# Changing an antibody Fv against antibiotic biosynthesis monooxygenase

The surface this binder covers spans helices, strands and connecting loops of antibiotic biosynthesis monooxygenase from Neisseriaceae. It mixes exposed hydrophobic side chains with charged ones and a pair of glycines. All structures and outcomes here come from computer prediction, and none is measured.

Target sequence: MVQSSEVFVTAQFRVRPGQEEAMRSLLNKLAEATRTEAGCLSYRYCQSTTEPLCLTSIEHWQDGTAEAAHWKTPHLQEALIALGGLMDGEAEVHRYRPFE

Starting design: VH: EVQLQQSGPELVQPGASVKISCKTSGYTFTIYYMHWVKQSHGKSLEWIGGIMTPADMISYKQSFKDKATLTVDKSSSTAYMELNSLTSEDSAVYYCATWNTRYWGQGTLVTVSA VL: DILLTQSPAILSVSPGERVSFSCRASQSIGNHLHWFQQRINGSPRLLIEYASFLASGIPSRFSGSGSGTDFTLTINSVESEDIADYYCQQLLIKPWTFGSGTKLEIK

A model of the two together, with the target as the first chain:
Amino acid sequence: MVQSSEVFVTAQFRVRPGQEEAMRSLLNKLAEATRTEAGCLSYRYCQSTTEPLCLTSIEHWQDGTAEAAHWKTPHLQEALIALGGLMDGEAEVHRYRPFE
Amino acid sequence: EVQLQQSGPELVQPGASVKISCKTSGYTFTIYYMHWVKQSHGKSLEWIGGIMTPADMISYKQSFKDKATLTVDKSSSTAYMELNSLTSEDSAVYYCATWNTRYWGQGTLVTVSA
Amino acid sequence: DILLTQSPAILSVSPGERVSFSCRASQSIGNHLHWFQQRINGSPRLLIEYASFLASGIPSRFSGSGSGTDFTLTINSVESEDIADYYCQQLLIKPWTFGSGTKLEIK
């Protein structure tokens, strides 16, 4: 099989105490819009089982071009503004290639 | 620990250009807004613009749109701001800062002298 | 553009006193207001984010309050190391703007 150009991404961040419901609503809306993008193979937000305020995205993109285009979308840009008030600290973003 | 290291002070002639660098360490270039801010002597801070990576989306305050050019070199985790056609009004300390302005560079003094 | 009006321009207080800084926005910005300290020859240092959240590593004598258009930074008991300029900034509506600052002097 041809070597994949796929990109996997995690974005880890913390929720400010007391902002959990607003964050859930925002992230659900963002994920729904993101899944409609060309080249988005999967996209979801997950909560840590041991640190309830610690969240991560788990993202799967067809290629780097699709992931770069995601950053230009209105739905992500609007979400980033709102996220600033709901996050405790900065997000850590990591990009991966399949290890196969 | 996240650090933003800016290039050193510049003494330049009117009409010249200057390119200021801002290198990020201790933090991947994954937060996505690098801001540039001007502080003239004895005056408040003024937002110049920002660049969002990895998408290379750029915003400028209108008054800086023809003065400043923002770029990023992702391979070196370095952001740049070029200021053109310098006048004495451009003499200031220039800062880079990250998203939510949590981390700031040490500032770069630009002095434009006749 | 959103104008941030800081008052007063200068506060002069004795060590141990409680001091408050005012920032007023020309239109509602919700809680998207941040407070910075800038010591002489220093870079701005984030004190309070989103009106009321204490930034990491900032002493608990600092606090912020307010929402909408009226915001307050408070130092409960001023220390000599607090001599600095204090700025507010909004990050809701571009162009992002700063207040003109308040200088804190210690007698």

The prefixes H: and L: mark the binder's heavy and light chains, and target residues have no prefix. Numbering is sequential along each chain.

At the start, the heavy chain lies against W71, K72, M87, E90, A91 and V93, while the light chain meets R16, G84 and G85. Each mutant is made from the current lead, initially the starting design.

## L: H to Y at position 32, E to V at position 49

For this mutant, predicted binding affinity declines. In the lead, L:H32 in CDR-L1 grazes I81, and the framework residue L:E49 forms a salt bridge with R16. Valine cannot keep that bridge, a plausible cost, though the larger tyrosine may also matter. The mutant has no reliable pose, so its contacts are unknown.

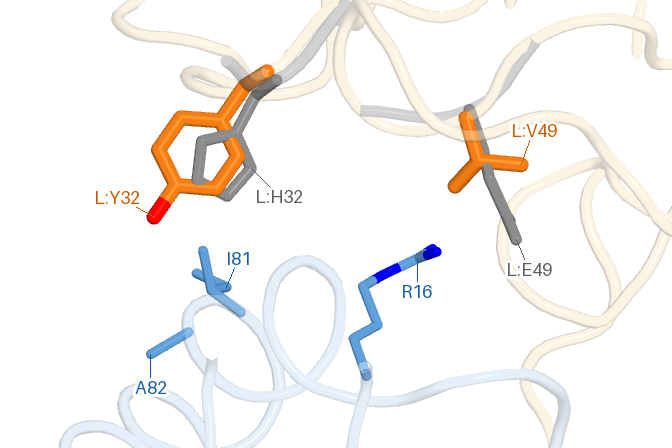
L: H to Y at 32 and E to V at 49, overlaid on the lead's pose near R16, I81 and A82, with old side chains gray, new ones orange and target residues blue. Throughout, dashed lines are the polar contacts of just the one model drawn; the text goes by what most predictions agree on, which may be fewer bonds.

## L: E to L at position 49

Leucine alone gives a worse predicted binder, again without a dependable pose. L:E49 sits near the like-charged D88, but removing that repulsion also removes the bridge to R16. This isolated change suggests that the glutamate is worth more than it costs.

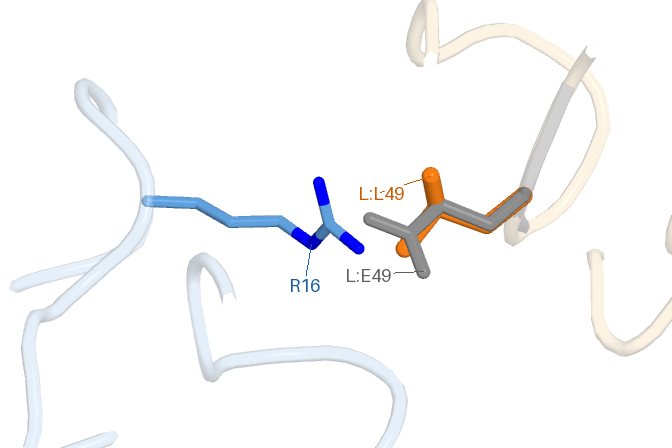
L: E to L at 49, overlaid on the lead's pose beside R16.

## H: M to F at position 57, T to I at position 98

This mutant is predicted to bind less tightly than the current lead. H:M57 in CDR-H2 rests against K72, while H:T98 in CDR-H3 only brushes E90. A rigid ring may fit the lysine less well than flexible methionine, and isoleucine removes a hydroxyl near a charged residue. No trustworthy pose emerges to distinguish these possibilities.

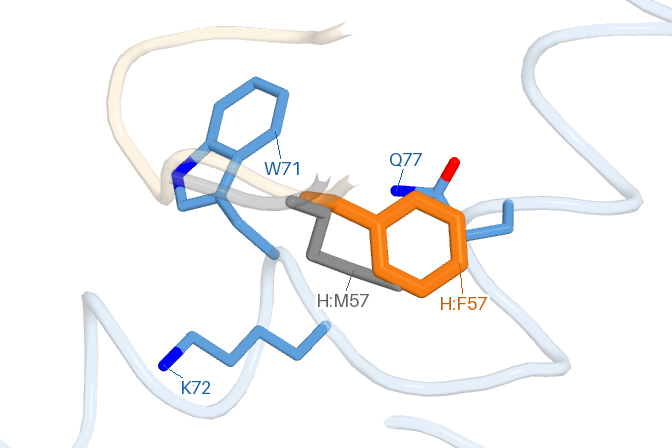
H: M to F at 57, with W71, K72 and Q77.

## H: I to F at position 31, P to M at position 54, N to S at position 100

With these changes, modelled affinity falls and the pose is uncertain. In the lead, H:I31 in CDR-H1 contacts A91, H:P54 in CDR-H2 contacts W71, and H:N100 in CDR-H3 just reaches G84. Added bulk, a freer backbone or a shorter polar side chain could each be responsible.

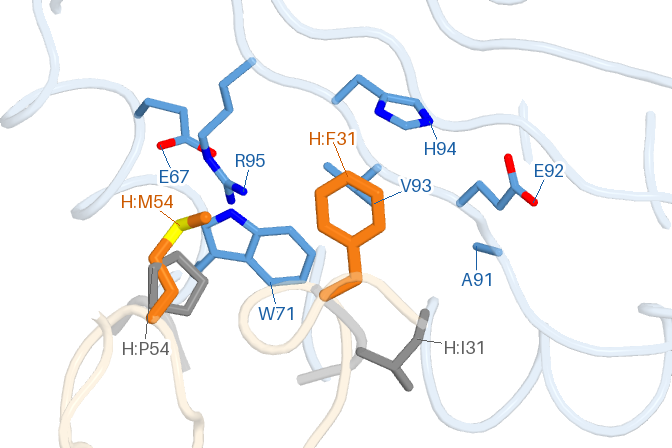
H: I to F at 31 and P to M at 54, overlaid on the lead's pose near W71, A91 and V93.

## H: W to M at position 99; L: F to A at position 53

The prediction is a worse binder, with no settled placement. H:W99 lies against M87 in the lead, and L:F53 in CDR-L2 lies against R16. Both rings disappear together, so lost packing surface is a reasonable explanation, though neither site can be singled out.

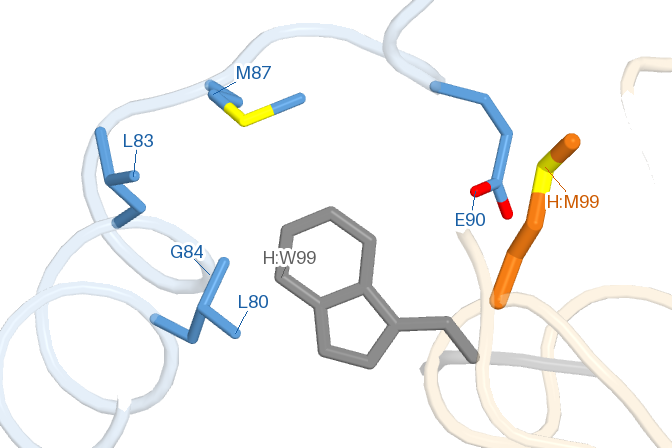
H: W to M at 99, overlaid on the lead's pose near L83, G84, M87 and E90.

## H: Y to R at position 27; L: Y to R at position 50

This mutant is expected to bind more weakly than the lead, and its pose is unresolved. H:Y27 in CDR-H1 contacts E90, and L:Y50 in CDR-L2 covers G84 and G85. Glycines expose backbone on which a flat ring can rest. Arginine may cover it poorly and brings positive charge toward R16. Any attraction between H:R27 and E90 is evidently insufficient.

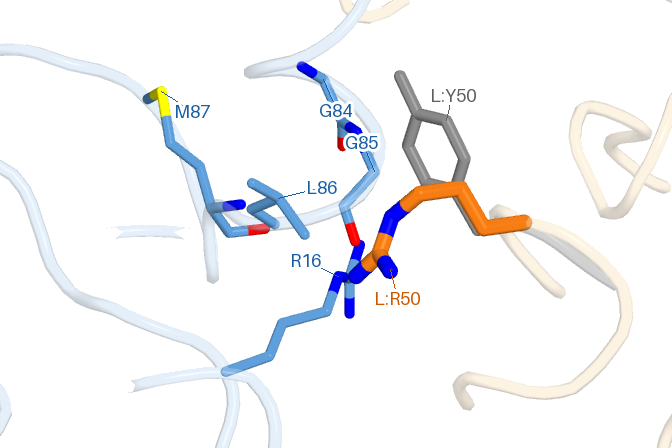
L: Y to R at 50, overlaid on the lead's pose near R16, G84 and G85.

## H: Y to F at position 32, M to N at position 52

Here computed affinity declines, and no credible pose is found. H:Y32 in CDR-H1 has no consistent target contact, whereas H:M52 in CDR-H2 leans on W71. Short, polar asparagine is a poor substitute against an indole ring, which makes position 52 the likelier cause.

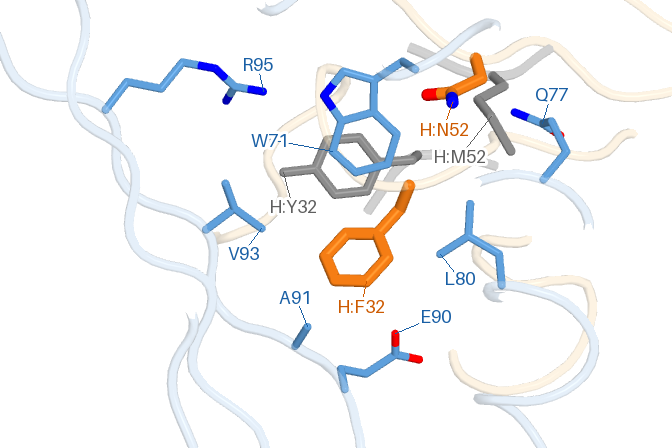
H: Y to F at 32 and M to N at 52, overlaid on the lead's pose near W71, L80 and E90.

## H: Y to E at position 32; L: Y to F at position 50

This pair makes a worse predicted binder that cannot be placed with confidence. Glutamate adds negative charge to a loop facing E90. Phenylalanine keeps the ring that covers G84 and G85 but lacks the hydroxyl, so it cannot hydrogen-bond to nearby backbone. Either could contribute.

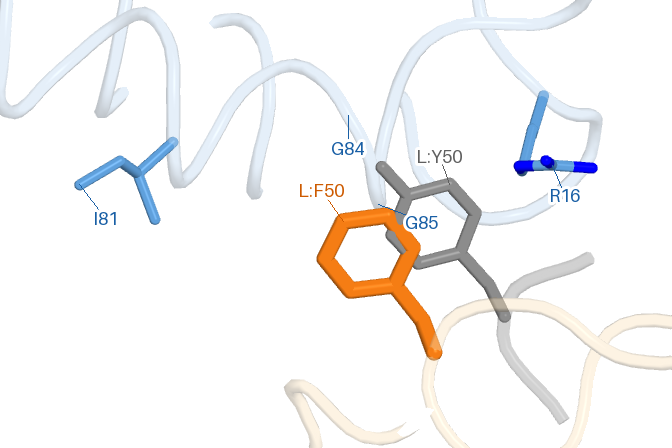
L: Y to F at 50, with R16, I81, G84 and G85.

## H: P to F at position 54, R to S at position 102

The mutant is predicted to hold the target less tightly than the lead. Phenylalanine replaces the proline against W71, and serine removes a CDR-H3 charge close to the like-charged R16. Both look chemically sensible, yet no reliable pose results, and the old contacts do not explain the decline.

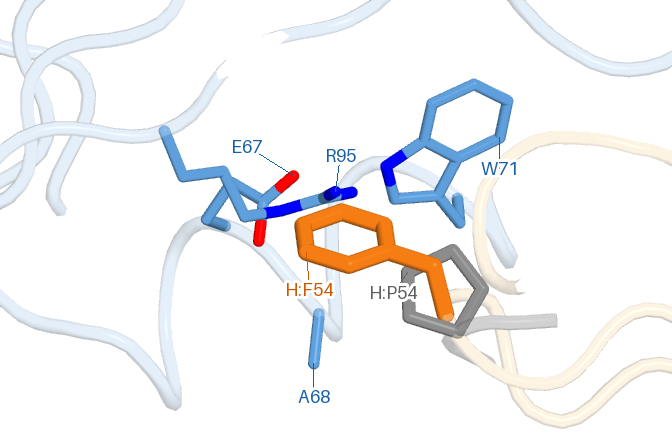
H: P to F at 54, overlaid on the lead's pose near E67, W71 and R95.

## H: T to A at position 30; L: I to V at position 93

For this mutant, predicted affinity improves, and it becomes the current lead. In CDR-H1, H:T30 contacts V93, while H:A30 contacts both E92 and V93. The smaller side chain may let the loop settle closer to the strand. Position 93 in CDR-L3 makes no lasting contact in either form, but its contribution cannot be excluded.

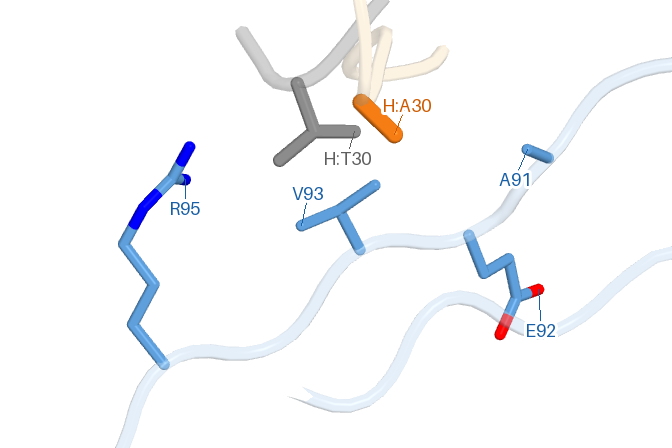
H: T to A at 30, with A91, E92, V93 and R95.

## H: Y to F at position 32, P to Y at position 54; L: K to Y at position 94

The result is a better predicted binder, and all three changes carry forward. H:Y54 keeps proline's contact with W71 and extends to R95. Neither H:F32 nor L:Y94 in CDR-L3 engages the target consistently, before or after the change.

An aromatic ring suits both tryptophan and arginine, but the earlier mutant with H:F54 fared worse. Tyrosine's hydroxyl could be the difference, as could the accompanying changes. H:F32 has now appeared in both a loss and a gain, a reminder that grouped changes cannot be judged individually.

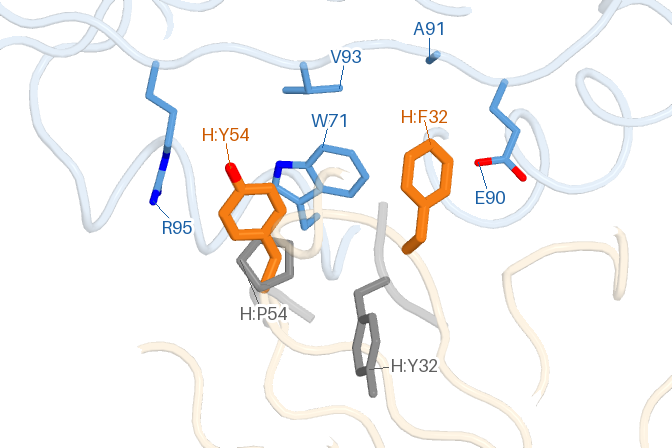
H: P to Y at 54 and Y to F at 32, with W71, E90, V93 and R95.

## L: N to H at position 31, F to Y at position 53

This mutant is predicted to bind far less tightly than the current lead, and it has no dependable pose. L:N31 in CDR-L1 skims G85, and L:F53 rests on R16. Histidine adds bulk and tyrosine adds a hydroxyl. Crowding is possible, but these contacts hardly account for so large a drop.

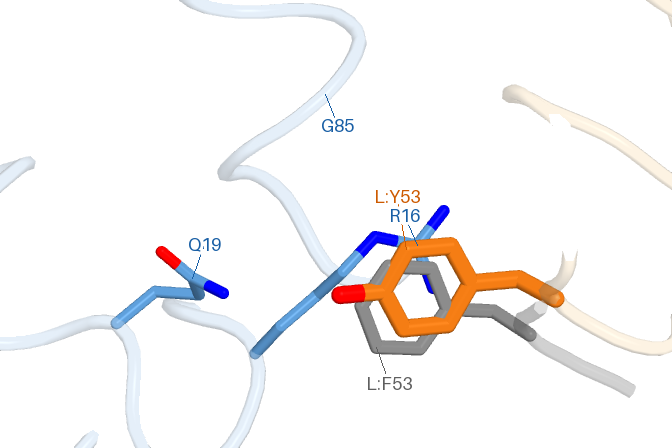
L: F to Y at 53, with R16, Q19 and G85.

## L: G to K at position 30, L to N at position 92

Modelled affinity rises, making this the new lead. Position 30 in CDR-L1 has no regular target contact as glycine or lysine, and position 92 in CDR-L3 only grazes I81 as leucine or asparagine. The contacts do not explain the gain, which may come indirectly from loop shape.

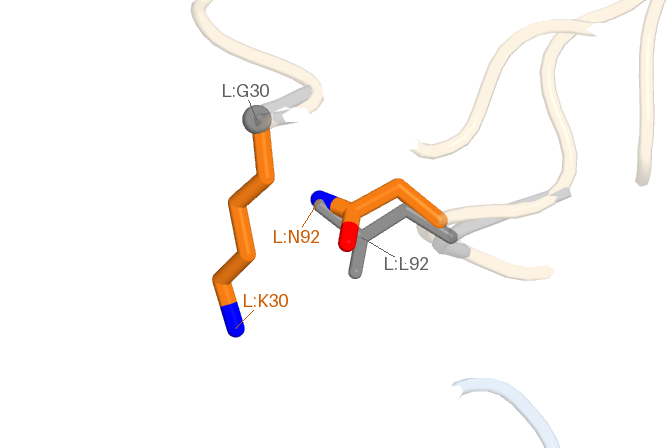
L: L to N at 92 and G to K at 30, with the old binder overlaid on the new pose and no target residue close enough to draw.

## H: W to F at position 99

Phenylalanine gives a far better predicted binder and is kept. In the lead it replaces, H:W99 only brushes G84, M87 and E90, whereas H:F99 sits firmly against G84, G89 and E90. Elsewhere, H:Y27 regains contact with E90, and H:Y54 loses packing against E67.

This change stands alone, so it earns the credit. The smaller ring probably fits the glycine-rich surface more closely. Size may not be the whole story, since the earlier methionine mutant, which also altered L:F53, declined.

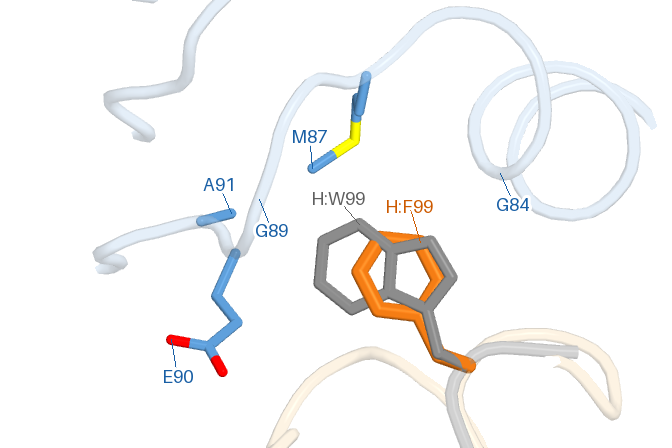
H: W to F at 99, with G84, M87, G89 and E90.

## H: M to W at position 52, F to Q at position 99

This mutant is expected to bind far more weakly than the lead, and its placement is uncertain. Glutamine removes the ring seated on G84, G89 and E90, while tryptophan may crowd the space H:M52 fills against W71. The loss is consistent with a preference for a compact aromatic at 99, without isolating it.

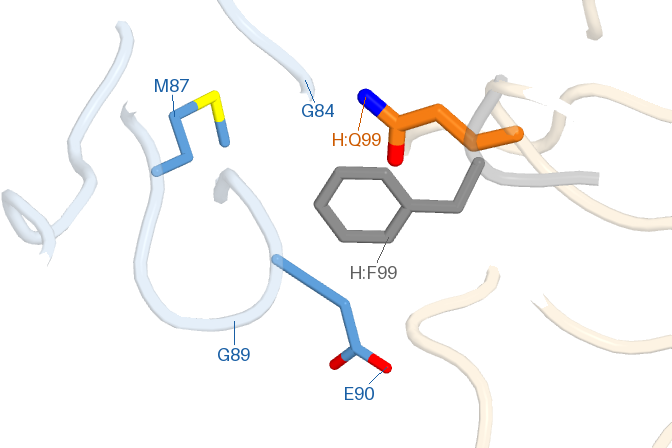
H: F to Q at 99, overlaid on the lead's pose near G84, M87, G89 and E90.

## H: M to L at position 57; L: F to I at position 53

Computed affinity improves, and both changes join the lead. H:L57 retains methionine's contact with K72 and adds W71. L:F53, by now resting on Q19, gives way to an isoleucine that only skirts R16, Q19 and G85. Elsewhere, H:A30 and H:F32 gain backbone hydrogen bonds to E90, and H:F32 meets L83.

Medium-sized aliphatic side chains may let the whole interface seat better. That fits the losses with phenylalanine at H:57 and alanine or tyrosine at L:53, although none of these changes was tested alone.

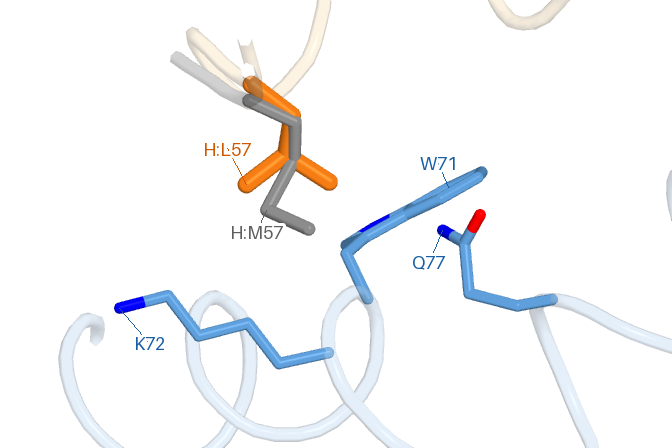
H: M to L at 57, with W71, K72 and Q77.

## H: F to G at position 29, Y to D at position 54

The prediction is a far worse binder, without a credible pose. In the lead, H:Y54 lies against E67, W71, V93 and R95 and hydrogen-bonds to E67 and R95. Aspartate might attract R95, but it gives up the ring and may repel E67. H:F29 hardly reaches E90, yet replacing it with glycine could loosen CDR-H1.

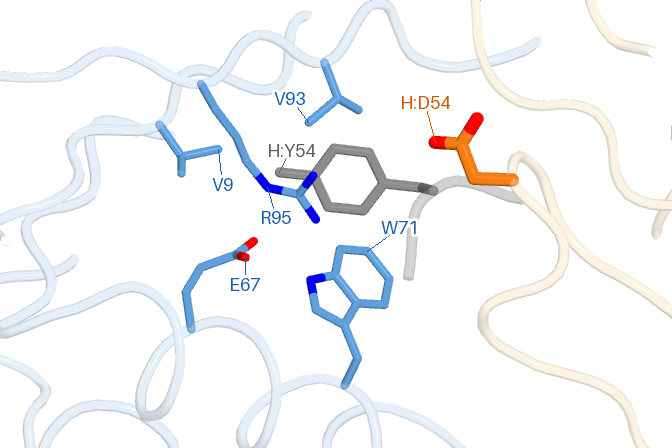
H: Y to D at 54, overlaid on the lead's pose near V9, E67, W71, V93 and R95.

## The final design

The best design overall is the lead formed by adding H:L57 and L:I53. It also carries H:A30, H:F32, H:Y54, H:F99, L:K30, L:N92, L:V93 and L:Y94. It is predicted to bind far better than the start, with a confidently modelled interface.

Final sequence: VH: EVQLQQSGPELVQPGASVKISCKTSGYTFAIFYMHWVKQSHGKSLEWIGGIMTYADLISYKQSFKDKATLTVDKSSSTAYMELNSLTSEDSAVYYCATFNTRYWGQGTLVTVSA VL: DILLTQSPAILSVSPGERVSFSCRASQSIKNHLHWFQQRINGSPRLLIEYASILASGIPSRFSGSGSGTDFTLTINSVESEDIADYYCQQLNVYPWTFGSGTKLEIK

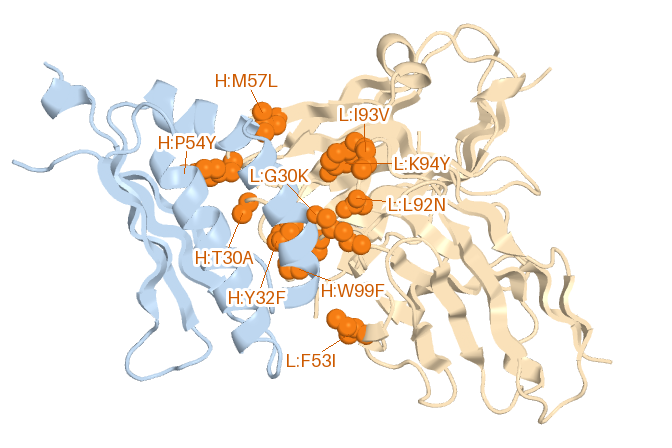
The final complex, with the target pale blue, the binder pale orange and side chains that differ from the start as orange spheres.

## What this target wants

The predictions favor a compact aromatic at H:99, against G84, M87, G89 and E90. Around W71 they favor hydrophobic side chains at H:I31, H:M52 and H:L57, with a tyrosine at H:54 that can both pack and hydrogen-bond toward E67 and R95. A small residue at H:30 accompanies a close approach to E90, which the final model holds through H:Y27 and the CDR-H1 backbone.

Polar contacts complete the modelled interface. L:E49 pairs with R16, H:Y33 bonds to Q77, and L:Y50, H:N100 and H:R102 bond to target backbone between L80 and M87.

The predictions argue against hydrophobic replacements for L:E49. More tentatively, since those changes came in groups, they disfavor replacing H:M52 or L:Y50, putting an acid at H:54, or abandoning the ring at H:99. They also caution against removing a nearby like charge without asking what else that side chain does.